Engineer: The target is a prolyl 4-hydroxylase alpha subunit domain-containing protein from Actinomycetes.

Target sequence: MVLTLDSALEERTQPFQLFRGRDLLDDGQLEQLLATMPTADVAKIAVEDPKHEKQYRMNLVDLVVLEEDAPVFPRLPAIWRDLVEELRGAGFTSWLEKSTGIELAGLKRSIGLYTHRNGDYLSVHKDKPTKAITVILYLNRDWPVEAGGQFQIFASPKAGPTEEISPVGGQLLAFPPTDKSWHAVSKIEHPEGTERITVQIEYWLDTELAGSAYRPQN

Starting minibinder: MADVTIDISRSPDDPELFRLRQRVRGPEVAAETRELELTADEVAEVLAEVEAYRAGDRRLRGRVGYFLFRAGLDPESADFVFFVRIR

This is the structural model for those sequences.
Amino acid sequence: MVLTLDSALEERTQPFQLFRGRDLLDDGQLEQLLATMPTADVAKIAVEDPKHEKQYRMNLVDLVVLEEDAPVFPRLPAIWRDLVEELRGAGFTSWLEKSTGIELAGLKRSIGLYTHRNGDYLSVHKDKPTKAITVILYLNRDWPVEAGGQFQIFASPKAGPTEEISPVGGQLLAFPPTDKSWHAVSKIEHPEGTERITVQIEYWLDTELAGSAYRPQN
Amino acid sequence: MADVTIDISRSPDDPELFRLRQRVRGPEVAAETRELELTADEVAEVLAEVEAYRAGDRRLRGRVGYFLFRAGLDPESADFVFFVRIR
């Protein structure tokens, strides 16, 4: 077992429903994950249209796509394969259902390894309503506050954030999309080049609409 | 309908690898570029996926389909036009 799933998540409902867990990875497990990061099938992703509402640059290793193994899967180091098998398993889904009260069994999930470099950010947005829940597992051992890369929580898209959460390893965030679920990732200012590292799990309500074209904010 | 450009060239960083750059454009789709380094066998897999799609197998169950899904498109239901360039 790579994850420690014996604690309940802390829930908040304002400005939107968000669940937070801490200490899901012990130091030894986190250290092994970081030491064996996948290096194959790392895709650089960027939005090319500067007028698009959502702006981002990131690196992504697909691990699972709608329950299908991504191309990297046969080449994953053992601890990464163990982690992915836990995250795609029924045990993780049952734990998440118990923790959140959200029905997830039978839904298809996607799992990806995301990294963000100095200068990267994710503009304020809401997730697609066809997503049942986004789960973010953080893997950074140490992360200085001045480096940015904070998960930002907003009461509205035009205000400043009401709260920021540093991407410290062993934490987990989970949140369903709602009309109020405005969030962002603040610009990373890490001149030494350390990347922000997350594993993200998405459960999808409707896979036909999972790939729908991006829409402007309501 | 989405236009998908796939540019394939030798990697500037490793002469045994190829740089594949996929770009997606459509009227309701963010213009997104995805770039990665692939072996010759992996490039062959990408090309085979595109050729299967052109021959009527609309499932796109490989790297091409994964990139389209991440761009916000359903690879099984949307229509695509592929432009493949090899340098």

Analyst: All structures and binding changes here are computed predictions, not measurements.

Engineer: The binder's Glu35, in strand 3, makes a backbone hydrogen bond with target Lys44. Does E35W do anything to binding at all?

Analyst: Yes, it greatly weakens predicted binding, so Glu35 stays. No reliable pose emerges. Tryptophan could make the same backbone bond, so perhaps its bulk disturbs the pairing.

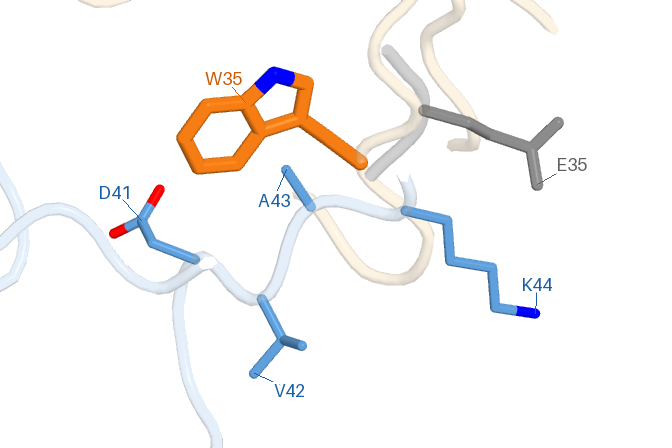
E35W laid onto the earlier pose near target Asp41 to Lys44, with the old side chain gray, the new one orange and target residues blue. Here and below, any dashes link polar atoms that lie close in one sampled model; the discussion ignores those that don't recur across predictions.

Engineer: Binder loop residue Ala30 rests against target His52. Is A30P harmful or helpful?

Analyst: Helpful, the predictions say, and it joins the running best. Pro30 touches target Val47 as well as His52. Its ring probably adds nonpolar contact and stiffens the loop.

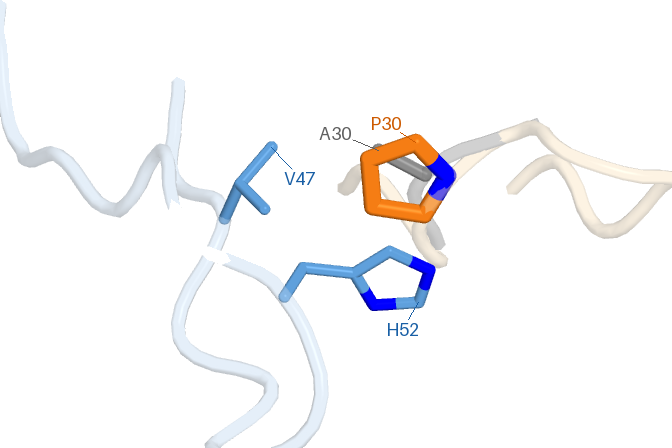
A30P with target Val47 and His52.

Engineer: Binder loop residue Leu73 has no lasting target contact. True or false: with L73K, the binder no longer binds as well as the running best.

Analyst: False; it is predicted to bind about as well, and Leu73 stays. Lysine finds no partner either. The pose moves, separating binder Arg61, Phe69 and Arg70 from target Glu68, Trp204 and Glu202, respectively. Why that costs so little is unclear.

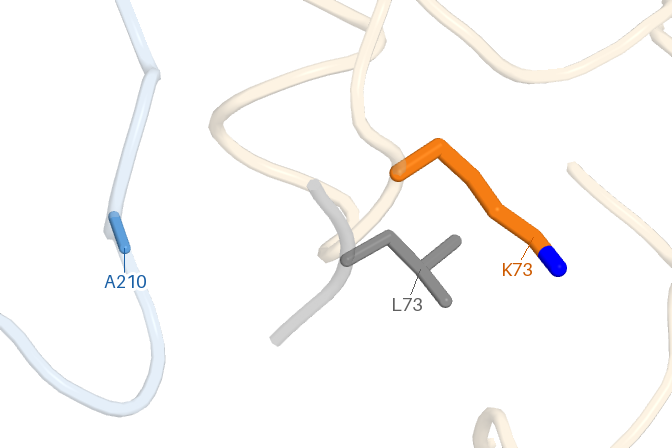
L73K near target Ala210.

Engineer: Tyr66, in binder helix 2, lies against target Val65, Ala70 and Pro71 and hydrogen-bonds to the Asp69 backbone. Could Y66N cost some grip?

Analyst: No, the modelled grip tightens greatly, and Y66N is kept. Asn66 retains only the Val65 contact, so added contacts cannot explain the gain. Possibly the large ring kept the helix from seating comfortably.

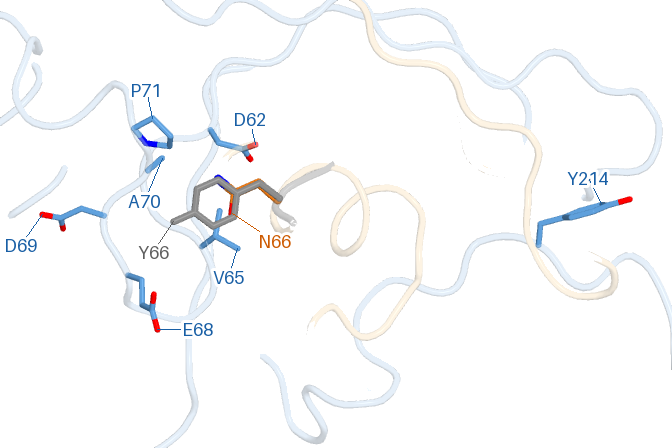
Y66N with nearby target residues, including Val65, Asp69, Ala70 and Pro71.

Engineer: Ala78, in a binder loop, makes no steady target contact. Does A78P impair binding?

Analyst: No, predicted binding is left intact, and the running best stands. Proline also stays clear of the target, and the loop seems to tolerate it.

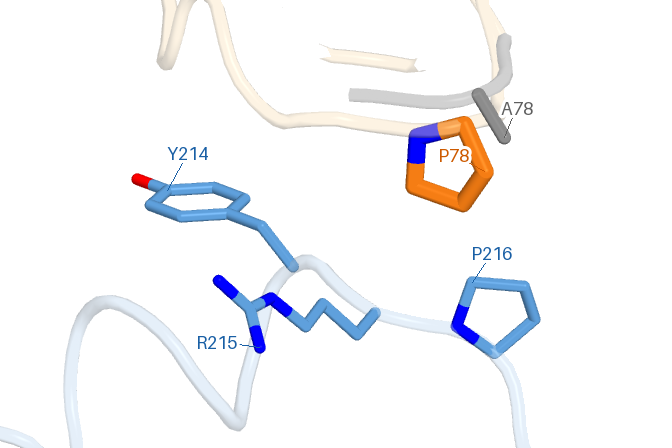
A78P near target Tyr214, Arg215 and Pro216.

Engineer: Binder loop residue Arg61 grazes target Glu68. Does R61K make the binder stickier?

Analyst: No, it is modelled as about equally sticky, so Arg61 remains. Lys61 forms a salt bridge with Glu68, but water may compete for those charges, leaving little net gain.

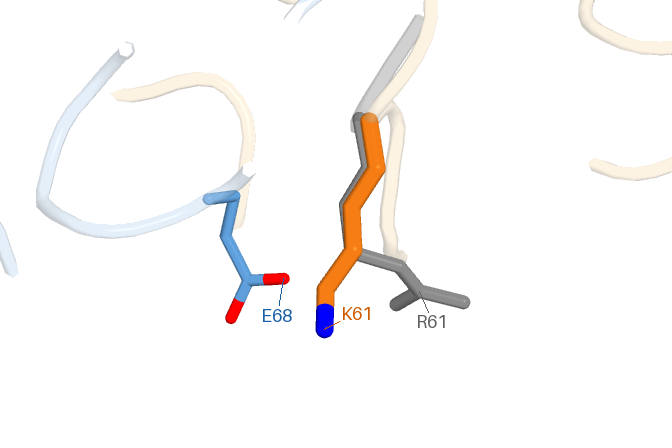
R61K with target Glu68.

Engineer: Glu28, in a binder loop, just brushes target Tyr214. Does E28R affect binding at all?

Analyst: Not really; it is predicted to be neutral and is left out. Arg28 settles against Tyr214, but that contact, near the target's chain end, seems to matter little.

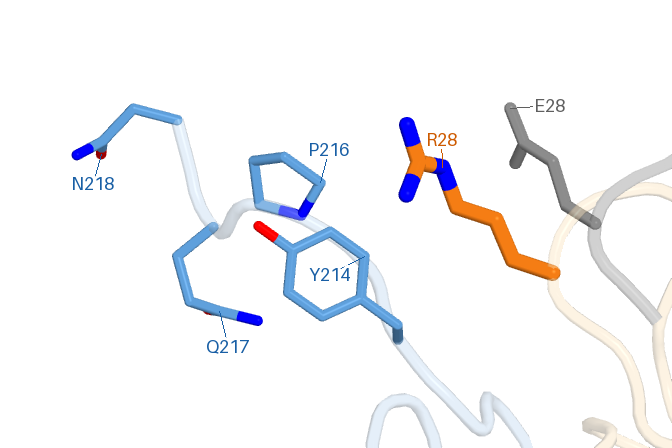
E28R with target Tyr214, Pro216, Gln217 and Asn218.

Engineer: From the same lightly touching Glu28, is E28Y harmful or helpful?

Analyst: Neither, by prediction, so glutamate stays. Tyr28 only skims target Tyr214. Acidic, basic and aromatic side chains fare alike, suggesting a permissive position.

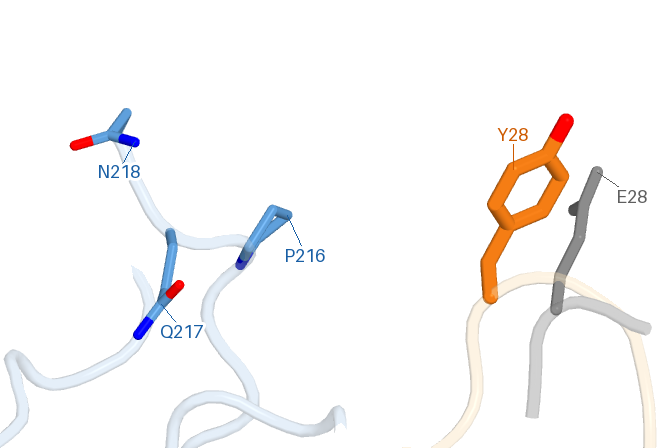
E28Y near target Pro216, Gln217 and Asn218.

Engineer: Glu42, in binder helix 1, forms a salt bridge with target Arg75 but sits near the like-charged target Asp41. True or false: with E42D, the binder binds less well.

Analyst: False; it is predicted to bind better, and E42D carries forward. Asp42 has the same neighbors. Its shorter side chain may balance attraction and repulsion better, though the contacts do not show this.

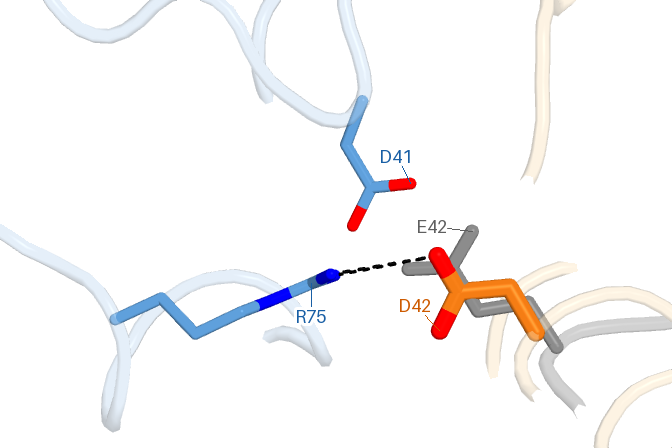
E42D with target Asp41 and Arg75.

Engineer: The binder's Leu60 is a loop residue without a steady target partner. Could L60E loosen the grip?

Analyst: No, the computed grip stays much as before, and Leu60 is retained. Glu60 has no partner either. Neighboring binder Arg61 gains a hydrogen bond to the target's Val65 backbone and contact with Leu66, to no apparent benefit.

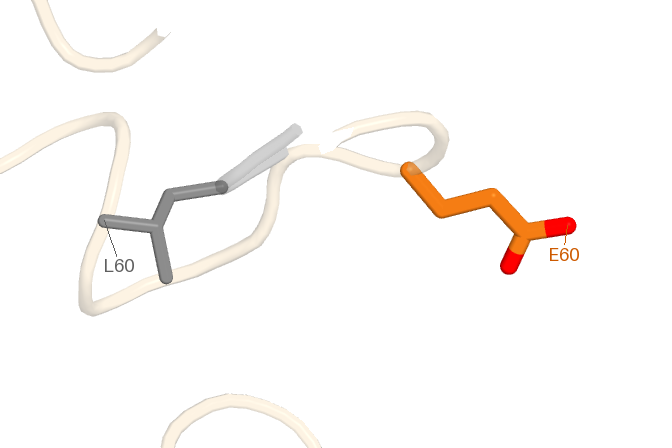
L60E, with the old binder laid onto the new pose and no target residue close enough to draw.

Engineer: In binder strand 3, Glu32 touches target Val47 and hydrogen-bonds to Tyr56, while Leu36 lies against target Asp41 and Ala43. Do E32A and L36M together impair binding?

Analyst: No, they improve predicted binding, and both are kept. Ala32 loses the hydrogen bond and only grazes target Ala46 and Val47, while Met36 keeps leucine's partners. Flexible methionine might fit better, or shedding a charge might help, but neither substitution can be credited alone.

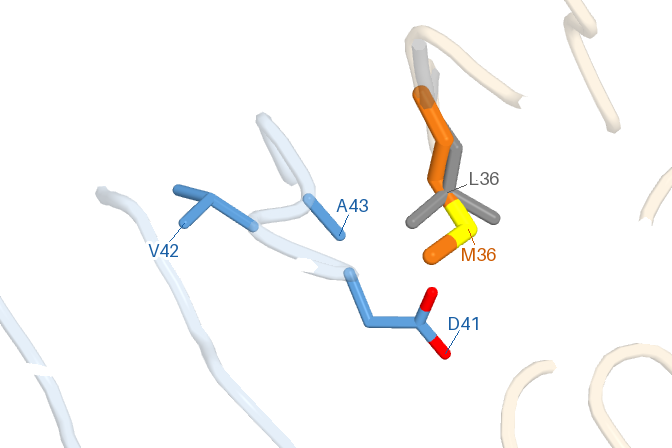
L36M with target Asp41, Val42 and Ala43.

Engineer: Arg70, in binder helix 2, forms salt bridges with target Asp62 and Glu202, hydrogen-bonds to Tyr114 and leans on Leu60. Does R70M make the binder stickier?

Analyst: No, far less sticky in the predictions, and Arg70 stays. No dependable pose is found. Methionine is long but uncharged, which probably leaves those target acids without a partner.

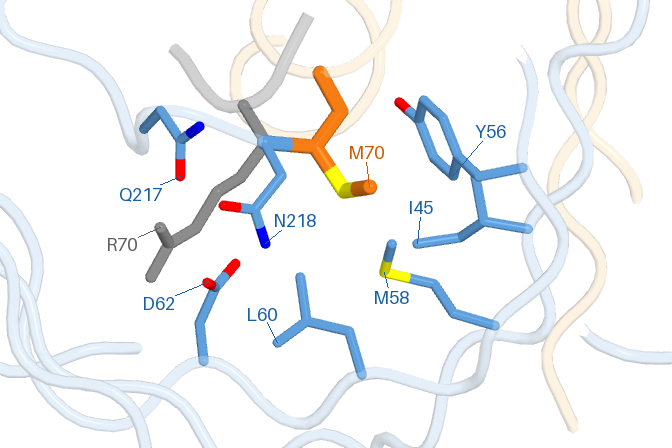
R70M with nearby target residues, including Tyr56, Leu60 and Asp62.

Engineer: Does R70Y, replacing that same salt-bridging arginine, do anything to binding?

Analyst: Yes, it sharply weakens predicted binding and is dropped. Tyr70 contacts target Ile45, Met58 and Leu60, and hydrogen-bonds to Asp62 and, through a backbone group, Tyr56. The pose shifts: binder Pro30 and Asn66 gain contacts, but Arg34 loses its salt bridge to target Asp62, and Asn66 and Phe69 leave target Val65. The new contacts apparently cannot replace the charge.

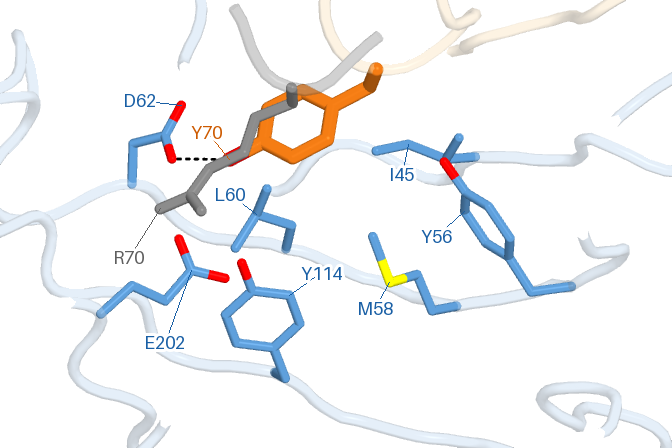
R70Y with target Ile45, Tyr56, Met58, Leu60, Asp62, Tyr114 and Glu202.

Engineer: Binder loop residue Asp74 sits against target Glu208. Is D74N harmful or helpful?

Analyst: Neither, as modelled, so Asp74 stays. Asn74 instead touches target Gly211 and Ser212, with a backbone hydrogen bond to Gly211. This looks like an even trade.

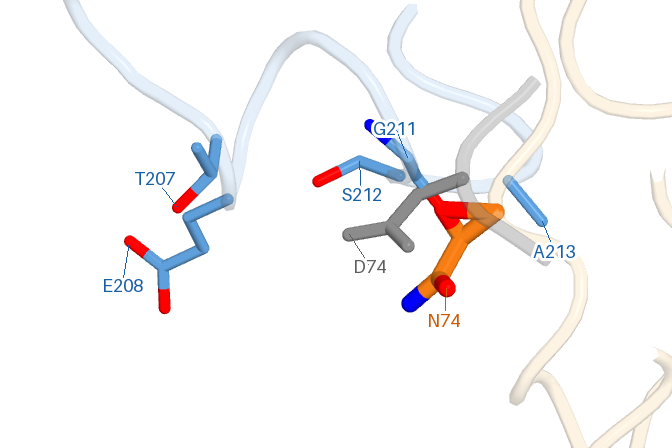
D74N with target Thr207, Glu208, Gly211, Ser212 and Ala213.

Engineer: Arg63, in binder helix 2, forms a salt bridge with target Asp41 and touches Pro71, near the like-charged Arg75. Binder Ala78 has no steady contact. True or false: with R63F and A78F, the binder binds less well.

Analyst: True, predicted binding falls steeply, and neither is kept. Phe63 touches target Asp41 and Pro71 but cannot form the salt bridge, while Phe78 finds no partner. The lost bridge is a plausible cause, though neither substitution is isolated.

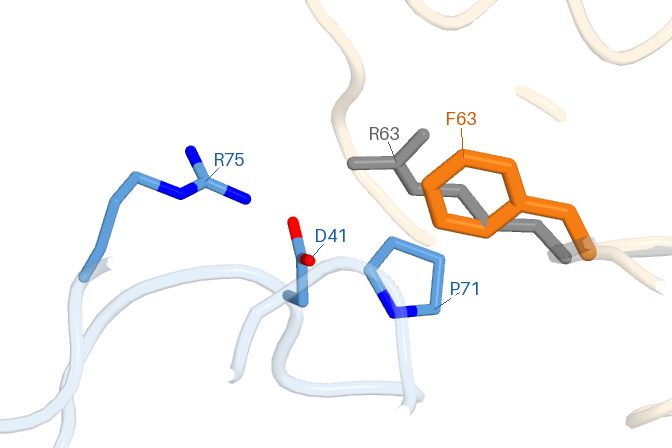
R63F with target Asp41, Pro71 and Arg75.

Engineer: Binder Arg70 still pairs with target Asp62 and Glu202. Could R70I cost some grip?

Analyst: Yes, the modelled grip loosens greatly, with no trustworthy pose, so arginine remains. Like methionine and tyrosine, isoleucine lacks the positive charge this acidic site appears to need.

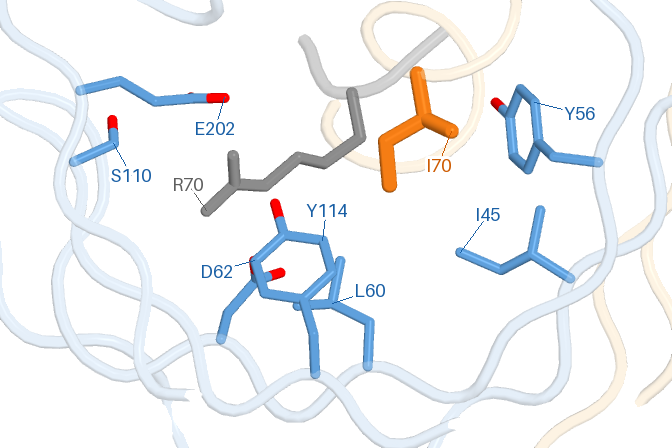
R70I with nearby target residues, including Leu60, Asp62, Tyr114 and Glu202.

Engineer: Binder loop residue Gly72 lightly touches target Lys128, Ala210, Gly211 and Ser212. Does G72L impair binding?

Analyst: Yes, predicted binding is badly impaired, and Gly72 stays. Leu72 makes no lasting contact, the pose moves, and binder Phe69 leaves target Ser110. Glycine probably allows a close approach or a backbone turn that leucine cannot.

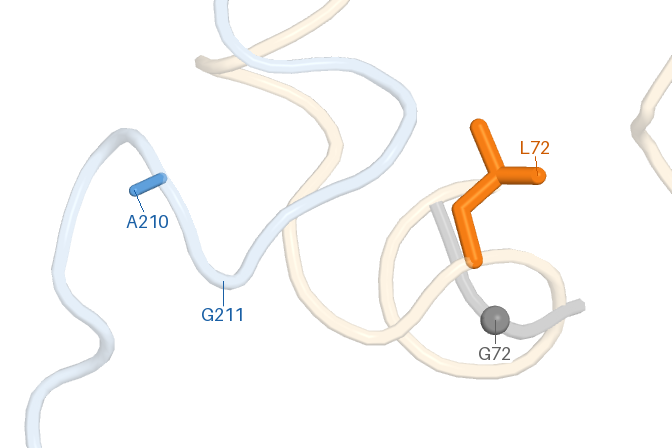
G72L near target Ala210 and Gly211.

Engineer: Which design is best overall?

Analyst: The one carrying A30P, E32A, L36M, E42D and Y66N. It is predicted to bind far better than the start, with a confidently modelled interface.

Its sequence: MADVTIDISRSPDDPELFRLRQRVRGPEVPAATREMELTADDVAEVLAEVEAYRAGDRRLRGRVGNFLFRAGLDPESADFVFFVRIR

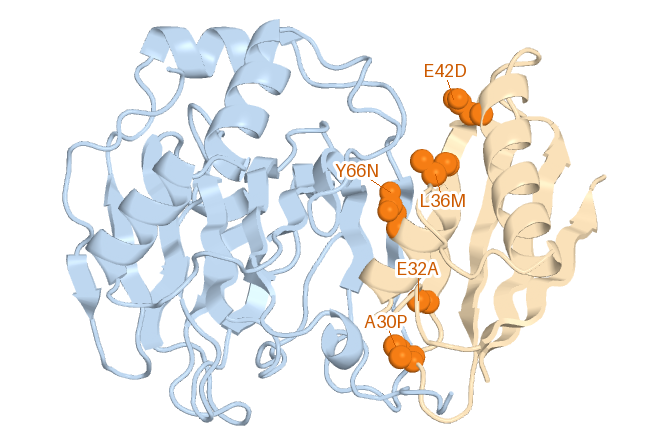
The final complex, with the target pale blue, the binder pale orange and side chains that differ from the start as orange spheres.

Engineer: What does this target want from a binder?

Analyst: The predictions favor a strand whose backbone, at binder Thr33 and Glu35, pairs with target Ala46 and Lys44, with Pro30 against target Val47 and His52. They favor complementary charges: binder Arg70 facing target Asp62 and Glu202, Arg34 also facing Asp62, Arg63 facing Asp41, and the short Asp42 facing Arg75.

Binder Phe69 supplies nonpolar contact with target Val65, Leu66 and Trp204, though it is never varied. Elsewhere in the binder, the predictions prefer asparagine to tyrosine at 66, glycine at 72, and Ala32 together with Met36. Positions 28, 60, 61, 73 and 74 tolerate the substitutions tried, as does 78 with proline.

They argue against uncharged residues at 70, tryptophan at 35, leucine at 72 and the phenylalanine pair at 63 and 78. Extra contacts alone do not reliably improve predicted binding.